# An antibody Fv against the FAD assembly factor SdhE

The target was SdhE from Pseudomonadota, a small protein that helps attach FAD to succinate dehydrogenase. The site was mostly helical, with a few loop residues, and mixed aromatic side chains with histidines and arginines.

Target sequence: MSQVEHVLWPRNVVRWRSRRGILELDLILMPFFDAYYHHLTPDQRHLHQWLLSQADADLQKWIFRKDRDPDLDPLHLSWIDFVSESVPSPII

Starting Fv: VH: QVQLVQSGGGLVQPGGSLRVSCAASGFTFSDYHMDWVRQAPGKGFEWVGRSESKLDDYTTEYAASVRGRFTISRHTSEDLLYLELNTVKTEDTAVYFCAREEPLQVDEFWVHPALDIWGQGTMVTVSS VL: DIQMTQSPSSVSASVGDRVIITCRASQGVTRFLAWYQQKPGRAPRLLIYDISNLQSGVPSRFSGRGSGTEFTLTINSLQPEDFATYYCQQLYTPPLTFGGGTKVEIK

Structure prediction before any mutation:
């Protein structure tokens, strides 16, 4: 709960950060933004900003390989699961 | 006491303009997304568009069929939602409903929206 | 755009009958699926949100189920006040499209 994390990004910045340029991440993060973001509370939007601030390699590890760092905050872990499970599975 | 009361409507010629209004009461208007949905006589529903809540700066979205011709706006001090129909066509003939979009929460992280409160509807007829 | 297809378009039924209405989405809508009831000359009312959760004041004879792209509304033991038209709606992504409706009529 740092002072830096009290400020919500403008919606267009959140959208920009959702587009990672990696197909498997874009198939999760872009549809999540389009469908869910405007329904999120301010606290949930702060959780999402934390998620979008993470490196692509970490996101891929956590979301697709289910490899979770033991130091991850339980709330952040729950948010990773919520986001990854909230969108339809892409057609393989 | 949560309710949406609509007004306006009536007959308008093709190419003309009309405004329909929706008055909210019994809830904090600025906290909710507000939607417009229309139903042509004897038909089902078509989503027209929405005005998002204050948290999202009241950003508006529109169905392709009305984009560029219709405008959704709010009078925030009066808790009024507006739909301005411009350059109307005969296919815009319908009953227009305003509705509150409630993100009905199932548990701590699940947010599942629905249109939980509807206005009574306003008939707009586009005819020469 | 996500198309929502309802079937049947109408059903004739008697009081006490079990009625099943199906709604199919052209692509996945997660759990963002609601059901509405509309009587002639009236605004719709919300029956079910999140696929299966009953709105306050909705009788327990109504139930919803489904996942992904296929959803059903079931009325167990139809009552006189249930003769109406029923609509599904996806709220996953704009435009927030509705099914074509299912008219439940007295036999």
């Amino acid at each position: 709960m740092s002072q830096v994390e009290h400020v919500l990004w403008p919606r267009n910045v959140v959208r920009w950060r959702s587009r990672r340029g990696i197909l498997e991440l874009d198939l999760i993060l872009m549809p999540f933004f389009d469908a869910y973001y405007h329904h999120l509370t301010p606290d949930q939007r702060h959780l999402h900003q934390w998620l979008l601030s993470q490196a692509d390699a970490d996101l891929q590890k956590w979301i697709f390989r289910k490899d979770r760092d033991p130091d991850l905050d339980p709330l952040h872990l729950s948010w990773i699961d919520f986001v990854s499970e909230s969108v339809p599975s892409p057609i393989i | 006491q949560v309710q949406l009361v609509q007004s306006g409507g009536g007959l308008v010629q093709p190419g003309g303009s009309l405004r329909v209004s929706c008055a909210a009461s019994g809830f904090t208007f600025s906290d909710y997304h507000m939607d417009w949905v229309r139903q042509a006589p004897g038909k089902g529903f078509e989503w027209v568009g929405r005005s998002e809540s204050k948290l999202d700066d009241y950003t508006t979205e529109y169905a392709a069929s009305v984009r560029g011709r219709f405008t959704i706006s709010r009078h925030t001090s009066e808790d009024l939602l507006y739909l301005e129909l411009n350059t109307v066509k005969t296919e815009d003939t319908a009953v227009y409903f305003c509705a509150r979009e409630e993100p009905l929460q199932v548990d701590e992280f699940w947010v599942h929206p629905a249109l939980d409160i509807w206005g009574q509807g306003t008939m707009v007829t586009v005819s020469s | 755009d996500i198309q929502m297809t309802q079937s049947p378009s109408s059903v004739s039924a008697s009081v006490g009958d079990r009625v099943i209405i199906t709604c199919r989405a052209s692509q996945g809508v997660t759990r963002f699926l609601a059901w509405y009831q509309q009587k002639p000359g009236r605004a719709p009312r919300l029956l079910i949100y999140d696929i299966s959760n009953l709105q306050s004041g909705v009788p327990s004879r109504f139930s919803g189920r489904g996942s992904g792209t296929e959803f059903t509304l079931t009325i167990n033991s139809l009552q006189p006040e249930d003769f109406a038209t029923y609509y599904c709606q996806q709220l996953y992504t704009p435009p927030l499209t509705f099914g074509g409706g299912t008219k439940v009529e007295i036999k």

Numbering is sequential along each chain. Binder residues carry a VH or VL label, and unlabelled residues belong to the target. In the starting model, the first two VH loops gathered around His38, with salt bridges to Arg11 and Arg45. CDR-H3 covered His39 and a hydrophobic patch including Trp79 and Phe82, while VL lay over Ala35, Tyr36 and Pro88.

Every structure here was computed, and each mutation's effect was inferred from the predicted interface rather than measured. Each trial was compared with the best design so far, called the reference.

## CDR-H2 and CDR-L1, on opposite flanks

The first trial evaluated VH p.Asp56Ser, which was predicted to bind more weakly than the reference. VH Asp56 had rested against His38 and formed a salt bridge with Arg45. Serine is shorter and uncharged, so the lost charge pairing was a plausible cause, although its placement was too uncertain to read new contacts.

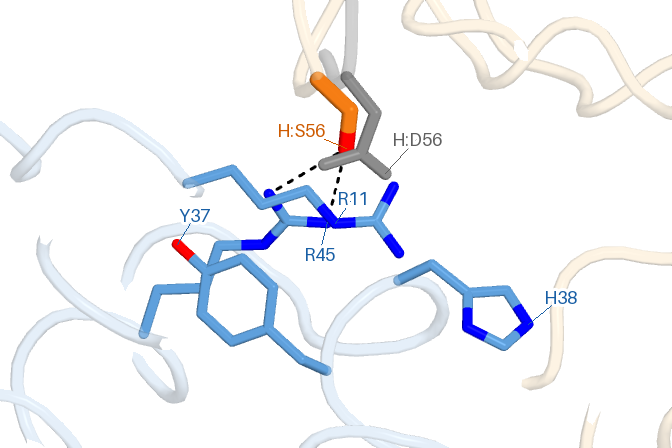
VH p.Asp56Ser near Arg11, Tyr37, His38 and Arg45, with the old side chain gray, the new one orange and target residues blue. Only one of the repeated predictions is pictured each time, with dashes for its possible hydrogen bonds; the text follows the consensus of the predictions, so the two can differ.

Applied to the same design, VL p.Thr30Asn was predicted to be neutral for binding. The threonine had leaned on Val87 and Pro88, whereas asparagine hydrogen-bonded to Tyr36 and the backbone of Ser86. Packing had apparently been traded for polar contacts at no net gain, and the reference stayed unchanged.

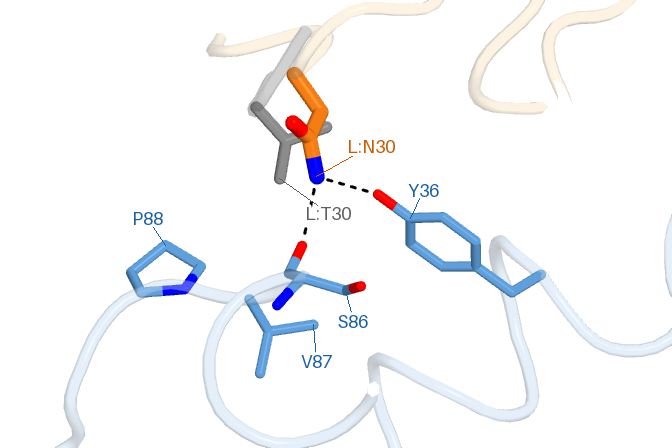
VL p.Thr30Asn with Tyr36, Ser86, Val87 and Pro88.

VH p.Glu52Trp gave what was likely a better binder than the reference, by prediction. The glutamate's salt bridge to Arg11 was replaced by an indole lying against both Arg11 and His38. Broad aromatic faces suit guanidinium and imidazole groups, and this packing may have been worth more than an ion pair that competed with water. This variant became the reference.

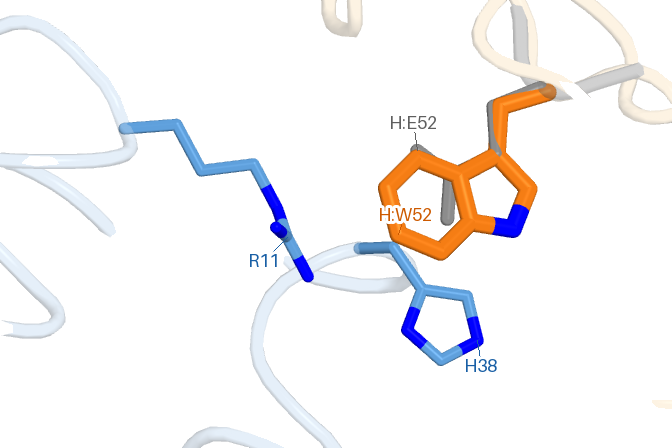
VH p.Glu52Trp with Arg11 and His38.

The modelled interaction of the VL p.Thr30Val variant lost strength against the new reference. There VL Thr30 sat against Pro88, but valine only grazed Tyr36 and Ser86, and a contact gained between VL Phe32 and Ala35 did not compensate. The two side chains have nearly the same shape, which suggested that the hydroxyl mattered.

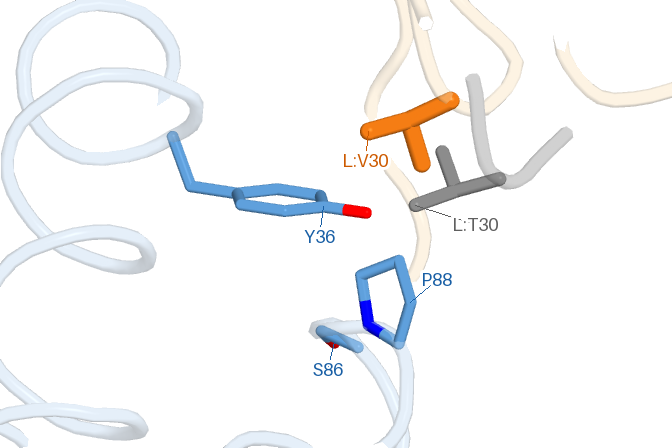
VL p.Thr30Val with Tyr36, Ser86 and Pro88.

The binder was again altered by VL p.Thr30Asn, now alongside VH Trp52, and its predicted grip loosened. Asparagine made the same hydrogen bonds to Tyr36 and Ser86 as before and gave up the Pro88 contact. The contacts did not explain why a previously neutral exchange now cost something, but the result cautioned against transferring a verdict between backgrounds. Threonine stayed.

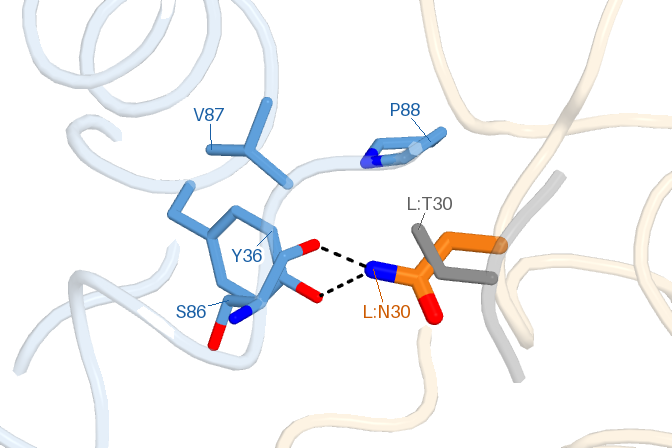
VL p.Thr30Asn in the VH Trp52 background, with Tyr36, Ser86, Val87 and Pro88.

## CDR-H3 over His39 and Phe82

The next trial evaluated VH p.Pro103Ser, which was computed to bind more strongly than the reference. Proline had scarcely reached His39, while serine both nestled against it and hydrogen-bonded to it. VH Phe109 also gained contact with Gln44. A small hydroxyl is a natural partner for imidazole, and removing the proline may also have let the loop settle. The mutation was carried forward.

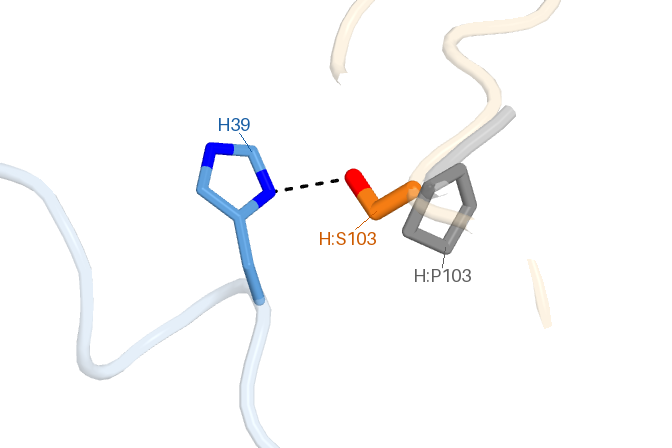
VH p.Pro103Ser with His39.

Added to that design, VH p.Val111Pro was predicted to be beneficial for binding. Valine had touched only His39, but the proline ring fitted among Tyr36, His39 and Phe82. Hydrogen bonds appeared from VH Arg50 to His38 and from the VH Phe109 backbone to Gln44, and VH Trp110 reached Tyr36. Proline sits well against aromatic rings, and its restricted backbone may have held its neighbours in place. This became the reference.

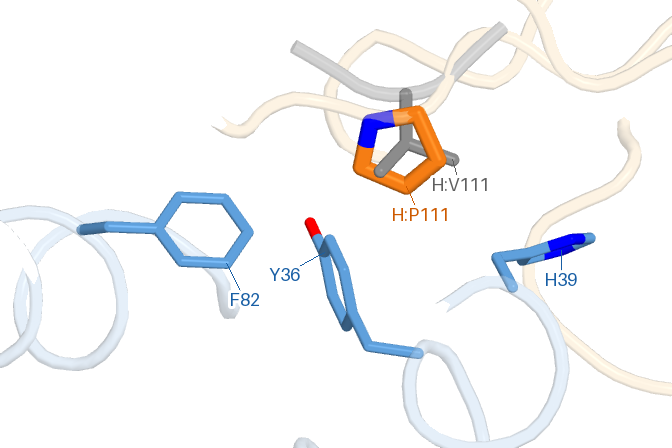
VH p.Val111Pro with Tyr36, His39 and Phe82.

VH p.Trp110Thr was likely a poorer binder than the reference, according to the model. The tryptophan had spanned Tyr36, Phe82, Glu85 and Ser86, whereas threonine just brushed Phe82. VH Pro111 lost its own Phe82 contact too. This broad surface seemed to need a large side chain, and tryptophan was retained.

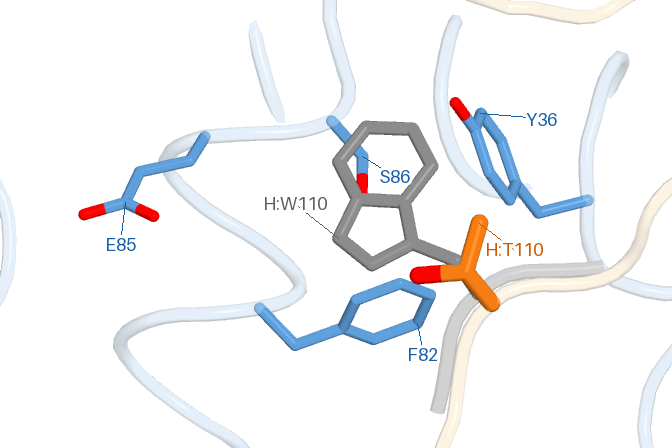
VH p.Trp110Thr with Tyr36, Phe82, Glu85 and Ser86.

The interaction of the VH p.Glu101Arg variant was predicted to lose a great deal of strength. Both side chains made only glancing contact with His39, so the direct contacts said little. Elsewhere, VH Ser103 lost its hydrogen bond to His39, and VH Asp56 lost a salt bridge it had by then formed with Arg11. A longer, oppositely charged residue had probably disturbed the surrounding loops, and it was dropped.

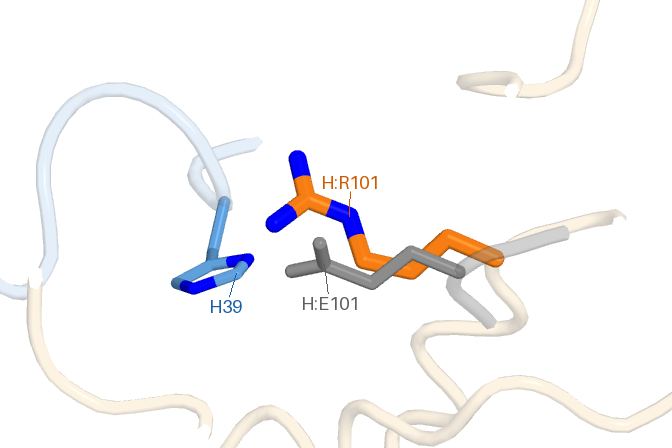
VH p.Glu101Arg with His39.

## The Pro42 edge and the VL contacts

The binder was next altered by VH p.Leu55Ile, and its modelled grip slackened. Isoleucine met Pro42 and Arg45 just as leucine had. However, VH His33 lost its packing against His38, VH Arg50 its hydrogen bond to that residue, and VH Trp52 its contact with Arg11. Branching closer to the backbone may have shifted the loop, so leucine stayed.

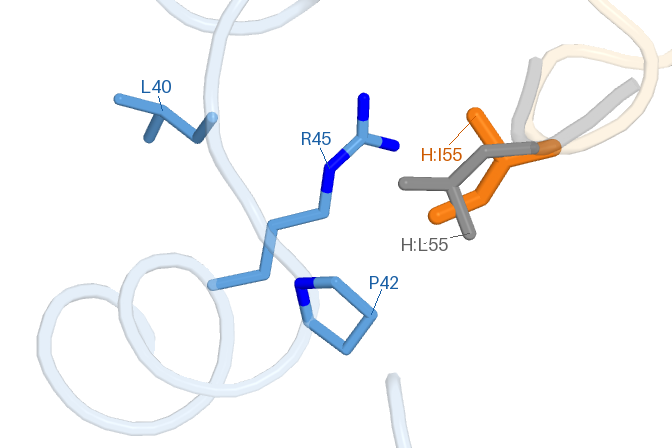
VH p.Leu55Ile with Leu40, Pro42 and Arg45.

The following trial evaluated VL p.Gly28Met, which was expected to bind about as strongly as the reference. Glycine had only skimmed Pro88, while methionine lay against it, and VL Tyr92 gained contact with Tyr36. At this edge, the extra contact may simply have offset the cost of ordering a flexible side chain. The mutation was not kept.

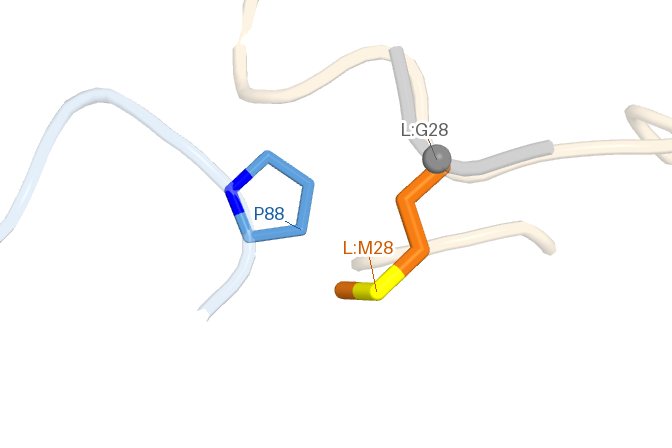
VL p.Gly28Met with Pro88.

Applied to the reference, VL p.Phe32Arg was predicted to be severely detrimental. The phenyl ring had lain against Tyr36 and His39. Arginine kept the Tyr36 contact and hydrogen-bonded to the Ala35 backbone, but left His39, which gained a hydrogen bond from VH Glu101. Meanwhile VH Arg50 lost its bond to His38, and both VH Trp52 and VH Asp56 lost their hold on Arg11. A charge in this aromatic cluster had apparently unsettled the wider interface, and phenylalanine remained.

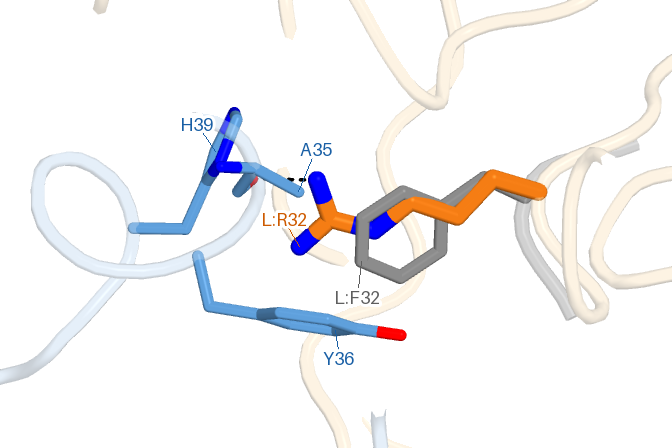
VL p.Phe32Arg with Ala35, Tyr36 and His39.

VH p.Leu55Ser was likely a far poorer binder than the reference, on the computed evidence. Serine gave up leucine's contact with Pro42 and hardly reached Arg45, while VH Pro111 slipped off Phe82. Taken with the isoleucine result, this suggested that the position needed both hydrophobic bulk and leucine's particular shape. The reference stood.

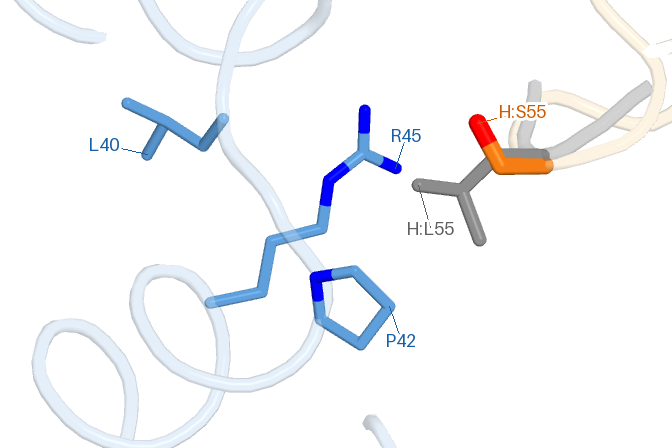
VH p.Leu55Ser with Leu40, Pro42 and Arg45.

The predicted interaction of the VL p.Tyr92Met variant weakened sharply against the reference. Methionine touched Ala35 and Pro88 just as tyrosine had, so the contacts did not account for the drop. A rigid, flat ring may have filled the space better than a flexible chain. Tyrosine was kept.

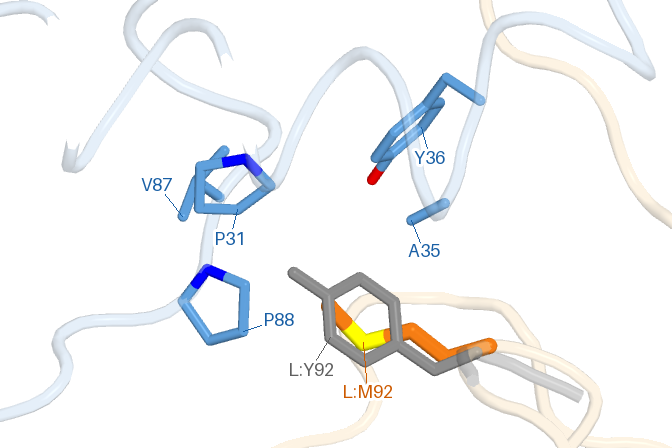
VL p.Tyr92Met with Pro31, Ala35, Tyr36, Val87 and Pro88.

## CDR-H1 at His38

The binder was altered by VH p.His33Tyr, and its computed grip became much looser. VH His33 had pressed against His38 and hydrogen-bonded to its backbone. The tyrosine could not be placed reliably, so any explanation was tentative, but the longer side chain may not have fitted that geometry. The mutation was discarded.

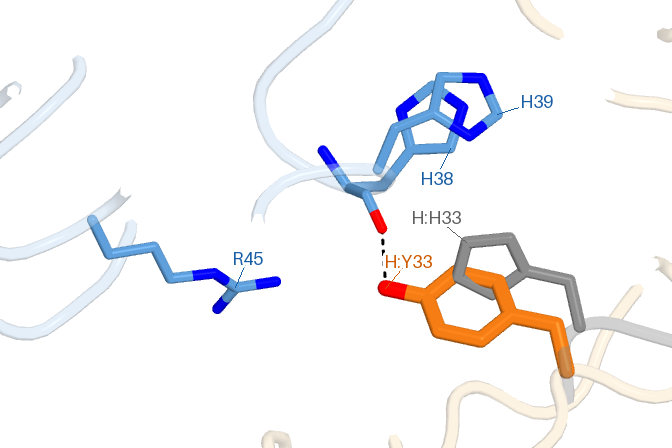
VH p.His33Tyr with His38, His39 and Arg45.

## What SdhE wants from a binder

The best design carried VH p.Glu52Trp/p.Pro103Ser/p.Val111Pro, with VL unchanged. It was predicted to bind far better than the starting Fv, and its interface was modelled with confidence.

Final Fv: VH: QVQLVQSGGGLVQPGGSLRVSCAASGFTFSDYHMDWVRQAPGKGFEWVGRSWSKLDDYTTEYAASVRGRFTISRHTSEDLLYLELNTVKTEDTAVYFCAREESLQVDEFWPHPALDIWGQGTMVTVSS VL: DIQMTQSPSSVSASVGDRVIITCRASQGVTRFLAWYQQKPGRAPRLLIYDISNLQSGVPSRFSGRGSGTEFTLTINSLQPEDFATYYCQQLYTPPLTFGGGTKVEIK

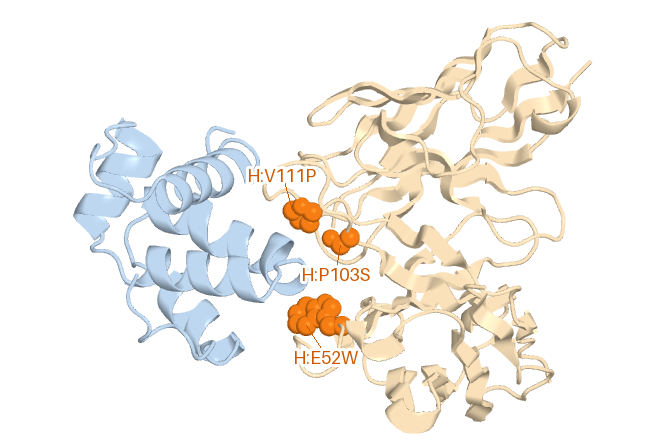
The final complex, with SdhE pale blue, the Fv pale orange and the side chains that differ from the start as orange spheres.

Around His38 and the flanking arginines, the predictions favored a compact hydrogen-bonding histidine at VH 33, a broad aromatic at VH 52, leucine at VH 55 and an acid at VH 56. Across Tyr36, His39 and Phe82, they favored a small hydroxyl at VH 103 and rings at VH 110, VH 111 and VL 32. Near Pro88, they preferred tyrosine at VL 92 and threonine at VL 30, which in the final model combined packing with a hydrogen bond to Tyr36. VH Phe109 covered the hydrophobic patch around Trp79, VH Arg50 bonded to His38 and VH Pro113 met His39, though none of these was varied.

The predictions argued against arginine near His39 at VH 101 or VL 32, against shrinking VH 55 or VH 110, and against enlarging VH 33. Extra bulk at VL 28 brought no benefit. Even conservative exchanges were costly in these models, where a well-fitted shape seemed to count for more than an added hydrogen bond.